Biochemist: The target is the cyanophage baseplate Pam3 plug gp18 domain-containing protein: MSTIYVELPLFTDAKYRYGLALEGQSWQFTFYWNTRCSQWHMDLRMEDQTPVVLGYALVPQYPMMVDYNLEDIGLTGYFILLPINATISNKITEESDIMPEFFSLFYVYNVED

The starting binder is a nanobody: QVQLVESGGGLVQAGGSLRLSCAASGYTSGIFRMGWYRQAPGKERELVAGIKLVNGYTYYADSVKGRFTISRDNAKNTVYLQMNSLKPEDTAVYYCAADALTDGITDYWGQGTQVTVSS

Modelled complex:
């Protein structure tokens, strides 16, 4: 069993979107700062824009979306937001440019050897 | 494993410039971030600058913004820190650091290079 990490690039814009291939399929990601709760949120859609998970709050150092049964549509792994080096920060602030400085976002899955 | 080798430190007059280099070798294909940290005598090690490899995003400590520039040579797995308008408070040991995807995330550190800024 080999563990595969795919980095999802983070940007400082208050809202942005991009496509990314995961496990042999293309997916659409939207990231935005939610001022109501002072947290970054992520939307996951299929390539054709069919919604899968909308408005998921990014939480550091926890496997995200594990309870959404994504394996049924081809996503066998999880998303995780990890701190950069020993500069650990669980702080998510109103400033949109701070997330990429403190964290990197990965999709993590396993493949059979 | 990853080895990091810093170079370019030394003694310089206030207002001067230095350019630090950090070359990564070994298992470099998993490196996703590189950065520079510094530690002055009696102080904790602090971030100076970092660069993410996936999109080239750079970030800096407030104390060095506008004076220092991090850059990299993708082909050589080498990062640079251009240090301009140096001040005596920039005096420290400067460390290169890298984060790599192995079985999980592993932090690697260089041996450090001394930068001394005289008034």
């Amino acid at each position: 069993m080999s563990t595969i990490y795919v980095e999802l690039p983070l940007f400082t814009d208050a809202k942005y979107r991009y496509g990314l291939a995961l496990e042999g399929q293309s997916w659409q990601f939207t990231f935005y700062w939610n001022t109501r709760c002072s947290q970054w949120h992520m939307d996951l859609r299929m390539e054709d824009q069919t919604p899968v998970v909308l408005g998921y709050a990014l939480v550091p150092q926890y496997p995200m979306m594990v309870d959404y049964n994504l394996e049924d549509i081809g996503l066998t792994g999880y998303f995780i937001l990890l701190p950069i080096n020993a500069t650990i920060s669980n702080k998510i602030t109103e400033e949109s440019d701070i997330m990429p400085e403190f964290f990197s976002l990965f999709y993590v899955y396993n493949v059979e050897d | 494993q990853v080895q990091l080798v810093e170079s370019g430190g030394g003694l310089v007059q206030a207002g001067g410039s230095l350019r630090l280099s950090c070359a990564a070798s070994g298992y470099t294909s998993g490196i996703f971030r590189m950065g520079w940290y510094r530690q002055a005598p009696g102080k904790e090690r602090e971030l100076v600058a970092g660069i993410k490899l996936v999109n080239g995003y750079t970030y800096y400590a407030d104390s060095v913004k506008g004076r220092f520039t991090i850059s990299r040579d993708n082909a050589k797995n080498t990062v640079y820190l251009q240090m301009n308008s140096l001040k005596p408070e920039d005096t420290a040991v400067y460390y290169c650091a890298a984060d790599a995807l192995t079985d999980g995330i592993t932090d690697y550190w260089g041996q450090g290079t001394q930068v001394t800024v005289s008034s």

Where do they meet?

Structural biologist: On the target's strands around Tyr5, Glu7 and Phe106, and on loops carrying Pro9 to Thr12, Ile84, Asn85 and Pro100 to Phe102. All three nanobody CDR loops take part, and numbering is sequential along each chain. Every structure and outcome here is predicted rather than measured.

Biochemist: What do R33K in CDR1, Y59F in CDR2 and L101Q in CDR3 do together?

Structural biologist: They are predicted to destabilize the complex greatly. Originally, binder Arg33 rests against target Ile84, Tyr59 against target Glu101, and Leu101 against target Tyr5 and Phe106. Polar glutamine may suit those rings poorly, but the variant has no reliable placement, and no single mutation can be blamed.

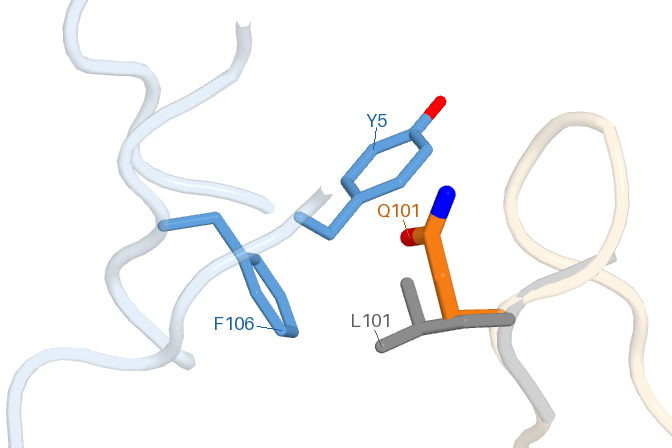
L101Q overlaid on the earlier pose, with the old side chain gray, the new one orange, and target Tyr5 and Phe106 blue. Only one of the repeated predictions is pictured each time, with dashes for its possible hydrogen bonds; the text counts only contacts that most of the models share.

Biochemist: And Y57F in CDR2?

Structural biologist: The modelled interaction gets stronger, making this the working design. The ring keeps target Thr12 and Pro100 and adds Glu101, so the hydroxyl seems unnecessary. Elsewhere, binder Tyr59 gains target Ile84, while some contacts go, including binder Asp99's hydrogen bond to target Asn85.

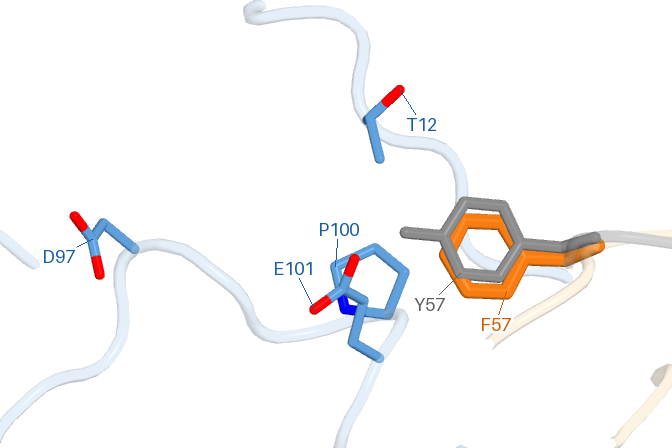
Y57F beside target Thr12, Pro100 and Glu101.

Biochemist: What about D103Y and G104F in CDR3?

Structural biologist: Predicted binding is far weaker, with no dependable pose. Binder Asp103 and Gly104 only graze target Thr3 and Tyr5, respectively. The loop may not accommodate two added rings.

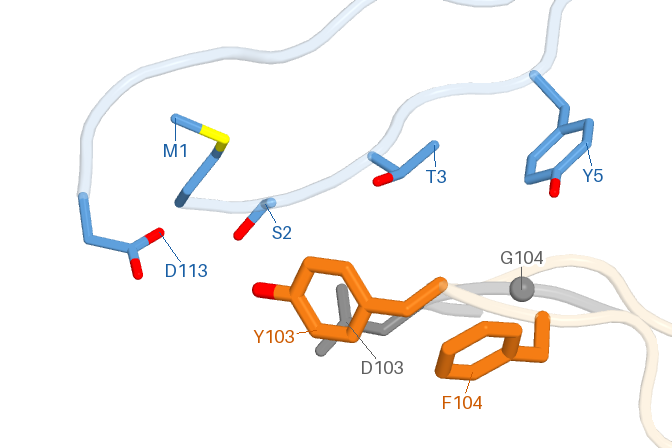
D103Y and G104F overlaid on the earlier pose, near target Thr3 and Tyr5.

Biochemist: How do K52N and N55I fare in CDR2?

Structural biologist: The modelled interaction weakens sharply, and the binder's position becomes uncertain. Binder Lys52 hydrogen-bonds to the target backbone at Pro100 and Phe103, as Asn55 does at Leu10. Asparagine probably lacks lysine's reach, and isoleucine's side chain cannot hydrogen-bond.

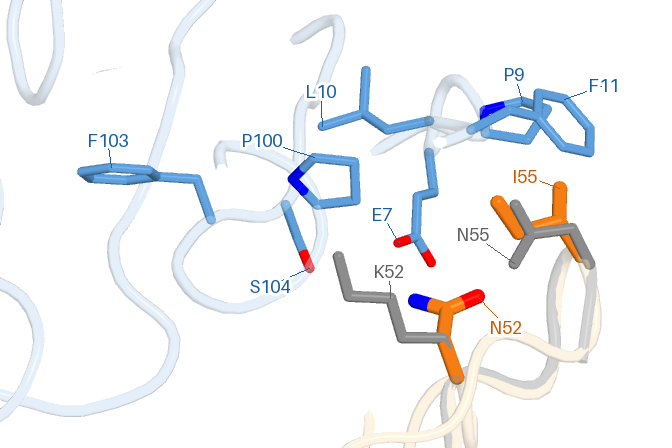
K52N and N55I overlaid on the earlier pose, near target Leu10, Pro100 and Phe103.

Biochemist: What does I105L do in CDR3?

Structural biologist: Predicted stability is essentially unchanged, so Ile105 stays. Isoleucine skims target Leu82, while the similarly hydrophobic leucine skims Pro83. Gains elsewhere, including a hydrogen bond from binder Gly104's backbone to target Tyr5, bring no clear benefit.

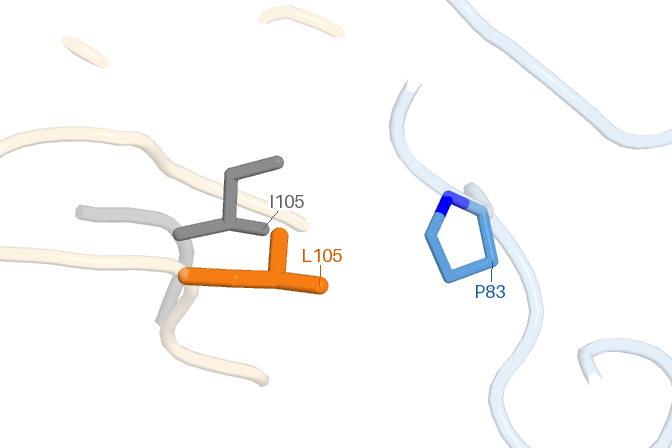
I105L near target Pro83, with the old binder overlaid on the new pose.

Biochemist: And F32K and R33I in CDR1, with D103T?

Structural biologist: That set is predicted to destabilize the complex severely, leaving no trustworthy pose. Binder Phe32 lies against target Phe106 and Arg33 against target Ile84, while Asp103 is peripheral. Replacing ring packing with a charge could be costly, though this round doesn't isolate it.

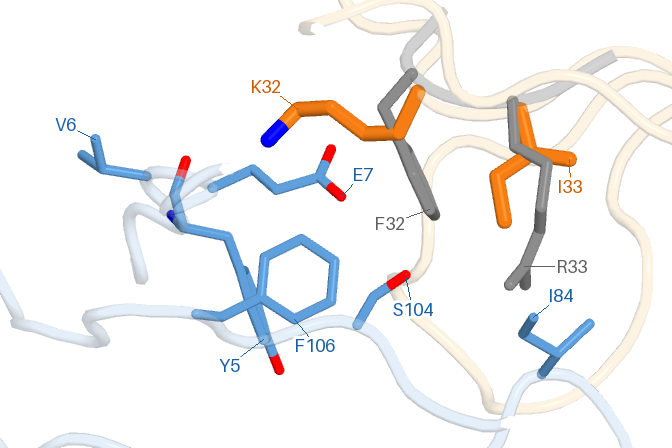
F32K and R33I overlaid on the earlier pose, near target Ile84 and Phe106.

Biochemist: What happens with R33M and N55A?

Structural biologist: The modelled interaction gets much weaker, without a settled arrangement. Alanine cannot reproduce binder Asn55's hydrogen bond to target Leu10, and offers less surface to target Pro9 and Phe11. Methionine might still cover target Ile84 but lacks arginine's polar tip.

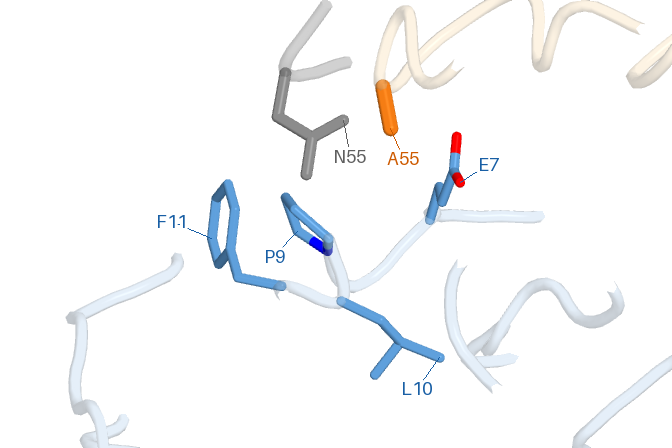
N55A beside target Pro9, Leu10 and Phe11.

Biochemist: How about V54I in CDR2 with L101M?

Structural biologist: A large destabilization is predicted, and no clear pose emerges. Binder Val54 fits against target Glu7 and Pro9, and Leu101 against target Tyr5 and Phe106. Both replacements remain hydrophobic, suggesting that shape matters at one or both positions.

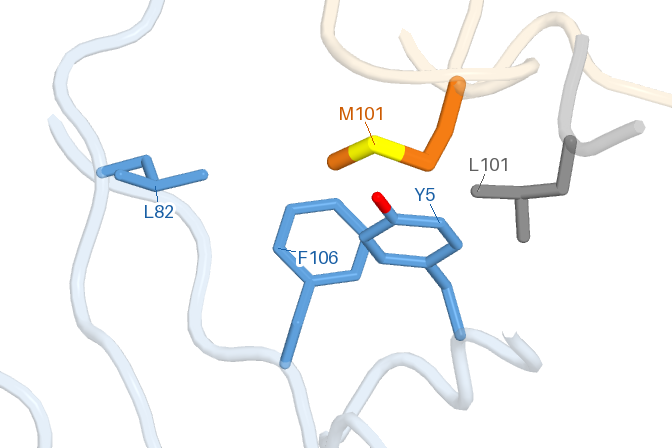
L101M among target Tyr5, Leu82 and Phe106.

Biochemist: And G104P alone?

Structural biologist: It greatly weakens the modelled interaction, and the binder cannot be placed reliably. Glycine's faint contact with target Tyr5 doesn't explain that. Proline restricts the backbone and removes its amide hydrogen, which may disturb CDR3's shape.

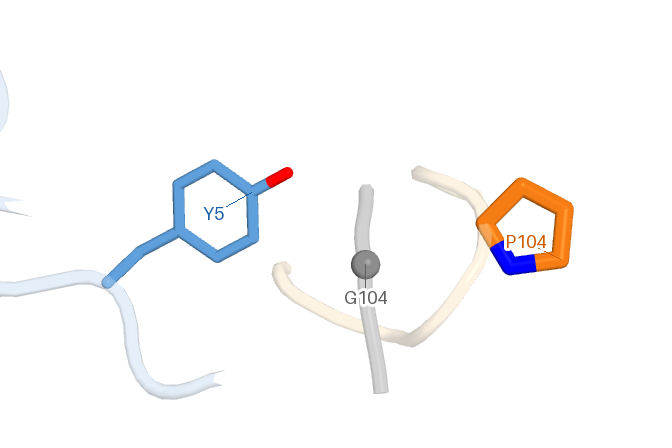
G104P overlaid on the earlier pose, near target Tyr5.

Biochemist: What comes of K52I, N55M and D103H?

Structural biologist: The complex is predicted to be far less stable, with no convincing pose. Binder Asp103 hardly reaches the target, but Lys52 and Asn55 hydrogen-bond to its backbone. Making those two nonpolar is the likelier cost.

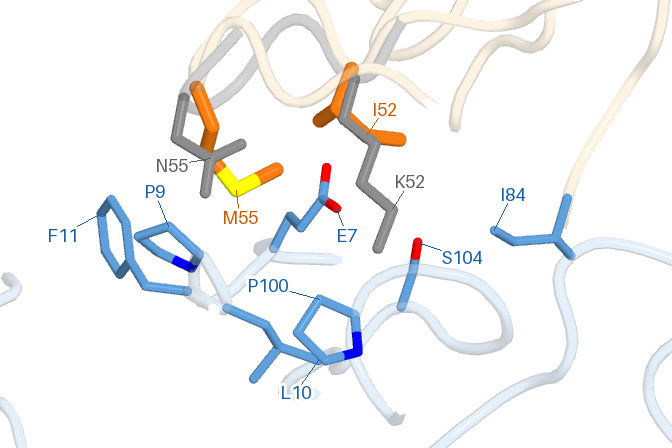
K52I and N55M overlaid on the earlier pose, near target Pro9, Leu10 and Pro100.

Biochemist: What about D99Y in CDR3?

Structural biologist: It is predicted to stabilize the complex and joins Y57F in the working design. Asp99 has no steady partner by now, whereas tyrosine packs against target Ile84. Its ring plausibly suits that hydrophobic side chain, although binder Tyr59 loses its own contact there.

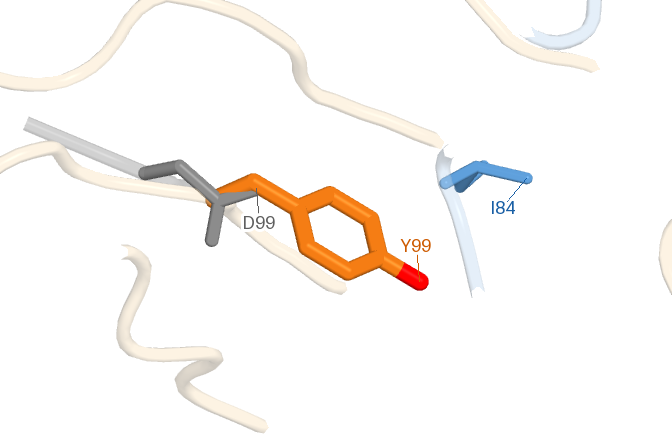
D99Y beside target Ile84.

Biochemist: And F32W with N55H?

Structural biologist: The modelled interaction becomes far weaker and its geometry uncertain. Binder Phe32 contacts target Ser104 and Phe106, while Asn55 meets target Pro9 and bonds to Leu10. Either larger replacement could upset that fit.

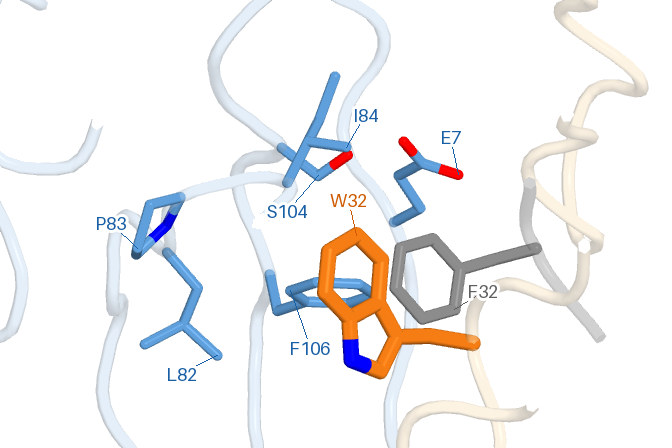
F32W near target Glu7, Ser104 and Phe106.

Biochemist: What does the reversal F57Y do?

Structural biologist: It is predicted to destabilize the complex, so Phe57 stays. Both rings touch target Thr12, Pro100 and Glu101, so contacts don't explain the difference. Perhaps the hydroxyl sheds water without gaining a partner.

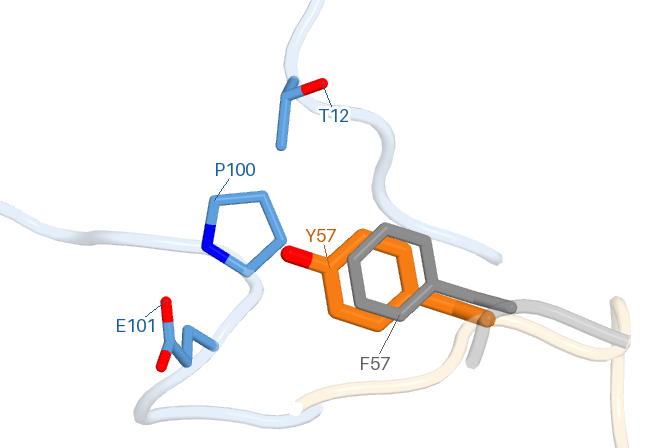
F57Y beside target Thr12, Pro100 and Glu101.

Biochemist: How do F32W, L101I and G104N fare?

Structural biologist: Together they weaken the modelled interaction. Binder Trp32 and Ile101 keep their predecessors' partners, while Asn104 loses glycine's light touch on target Tyr5. Binder Arg33 and Lys52 even gain hydrogen bonds, so the contacts offer no clear cause.

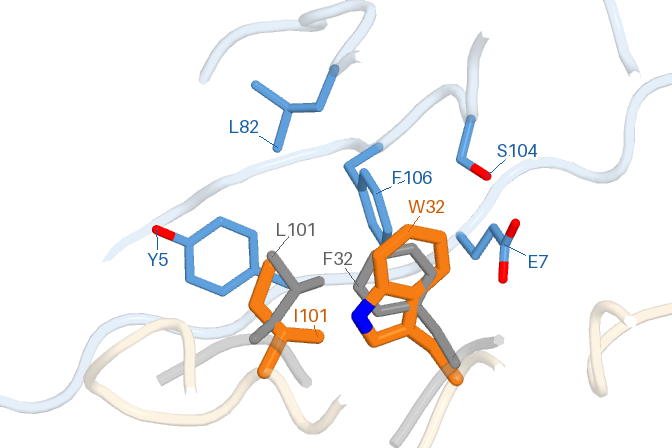
F32W and L101I near target Tyr5, Ser104 and Phe106.

Biochemist: And F57Y with L101P and I105L?

Structural biologist: The modelled interaction strengthens, and all three enter the working design. Binder Tyr57 keeps the same partners. Pro101 retains target Tyr5 but releases Phe106, while Leu105 moves from target Leu82 onto both rings. Binder Phe32 gains target Tyr5 and Glu7, and Arg33 bonds to target Ile84's backbone. Since F57Y alone is unfavorable and I105L earlier neutral, joint repacking of CDR3 is a plausible explanation.

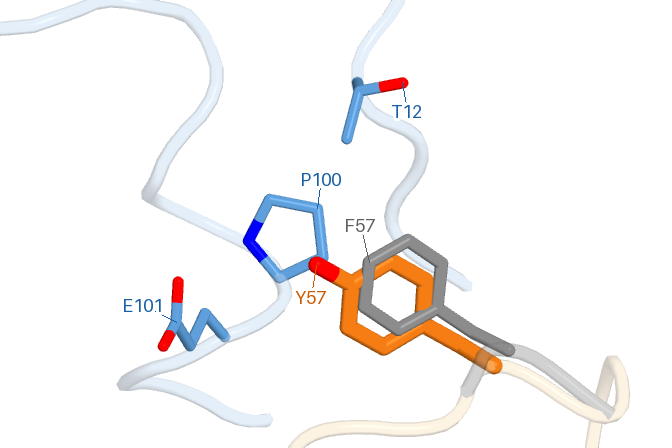
F57Y with target Thr12, Pro100 and Glu101.

Biochemist: What follows from V54A, N55D and D103G?

Structural biologist: Predicted stability falls steeply, with no reliable pose. Binder Asp103 has no steady partner, but Val54 and Asn55 both meet target Pro9. Alanine offers less packing, and Asp55 cannot donate asparagine's hydrogen bond to target Leu10 and may repel target Glu7.

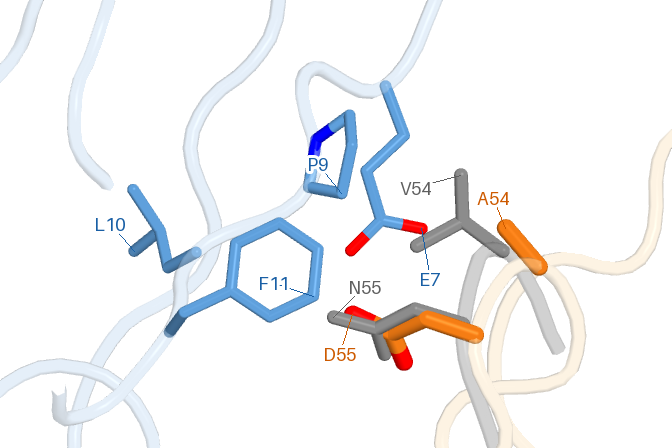
V54A and N55D overlaid on the earlier pose, near target Glu7, Pro9 and Leu10.

Biochemist: What about Y57L, with T102R in CDR3?

Structural biologist: The pair is predicted to stabilize the complex, and both carry forward. Binder Leu57 keeps only target Glu101, and position 102 has no steady contact before or after. Binder Lys52 gains packing with target Glu101 and Tyr59 with target Phe102, though binder Lys65 loses its salt bridge to Glu101. The smaller leucine may let CDR2 settle differently, but neither mutation is isolated.

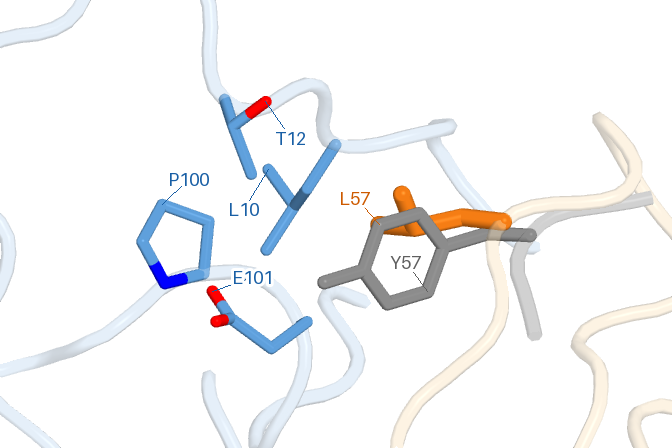
Y57L near target Thr12, Pro100 and Glu101.

Biochemist: And Y99D, A100G and D107T in CDR3?

Structural biologist: The modelled interaction gets far weaker. Binder Tyr99 now lies against target Phe106, whereas aspartate merely brushes target Asn85. Binder Thr107 gains a hydrogen bond to Asn85, and position 100 remains without a steady partner. Lost ring packing or a looser loop may outweigh that bond.

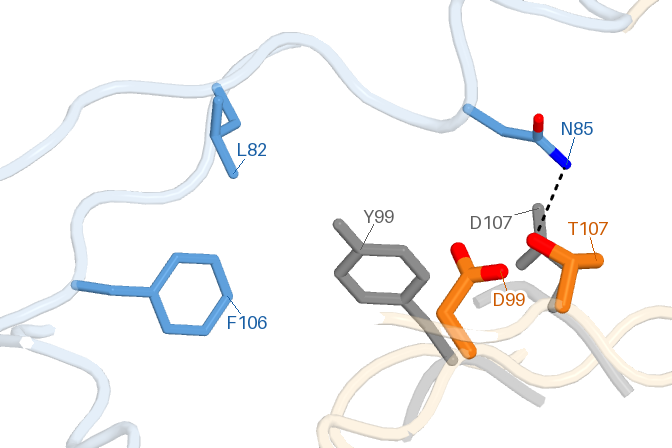
Y99D and D107T near target Leu82, Asn85 and Phe106.

Biochemist: What does R33L do alongside T58N in CDR2?

Structural biologist: They are predicted to destabilize the complex greatly. Binder Leu33 still touches target Ile84 but loses arginine's hydrogen bonds to that residue's backbone and to target Ser104. Position 58 stays marginal. The pose shifts, and despite some new packing, binder Phe32 and Leu105 leave target Tyr5, and Tyr99 leaves target Phe106. Arginine's bonds may keep the interface aligned.

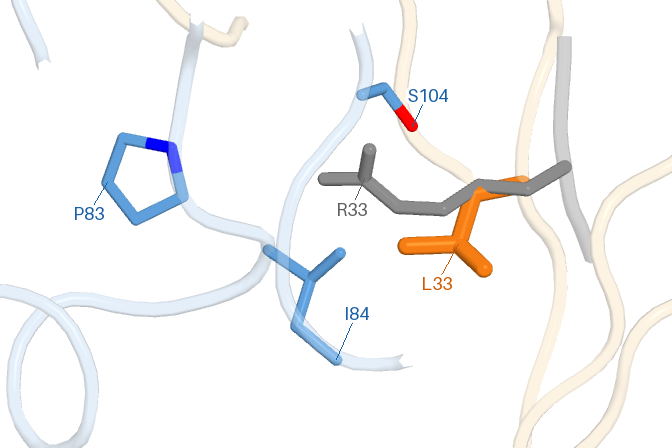
R33L near target Pro83, Ile84 and Ser104.

Biochemist: Which design comes out best overall?

Structural biologist: The one carrying Y57L, D99Y, L101P, T102R and I105L, with a confidently modelled interface and far stronger predicted binding than the start: QVQLVESGGGLVQAGGSLRLSCAASGYTSGIFRMGWYRQAPGKERELVAGIKLVNGLTYYADSVKGRFTISRDNAKNTVYLQMNSLKPEDTAVYYCAAYAPRDGLTDYWGQGTQVTVSS

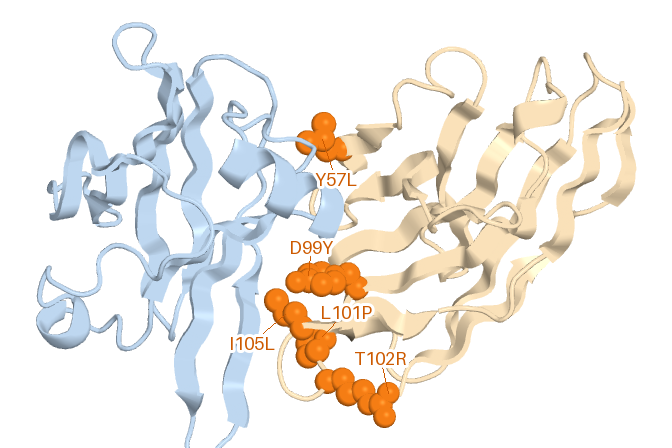
The final complex, with the target pale blue, the binder pale orange and side chains that differ from the start as orange spheres.

Biochemist: So what does this target want from a binder?

Structural biologist: The predictions favor hydrogen-bond donors facing its backbone: binder Arg33 to target Ile84, Lys52 to target Pro100, Glu101 and Phe103, and Asn55 to target Leu10. Framework Tyr37 also bonds to target Asn85.

They also favor aromatic or nonpolar cover over target Tyr5 and Phe106, supplied by binder Phe32, Tyr99, Pro101 and Leu105. In CDR2, compact Val54 meets target Pro9, Tyr59 meets target Ile84, Glu101 and Phe102, and position 57 seems to prefer a hydrophobic side chain without a hydroxyl.

They disfavor proline at binder position 104, and combinations that replace Gly104, Phe32, Val54 or the donors at 33, 52 and 55. Those combined changes leave each residue's individual share uncertain.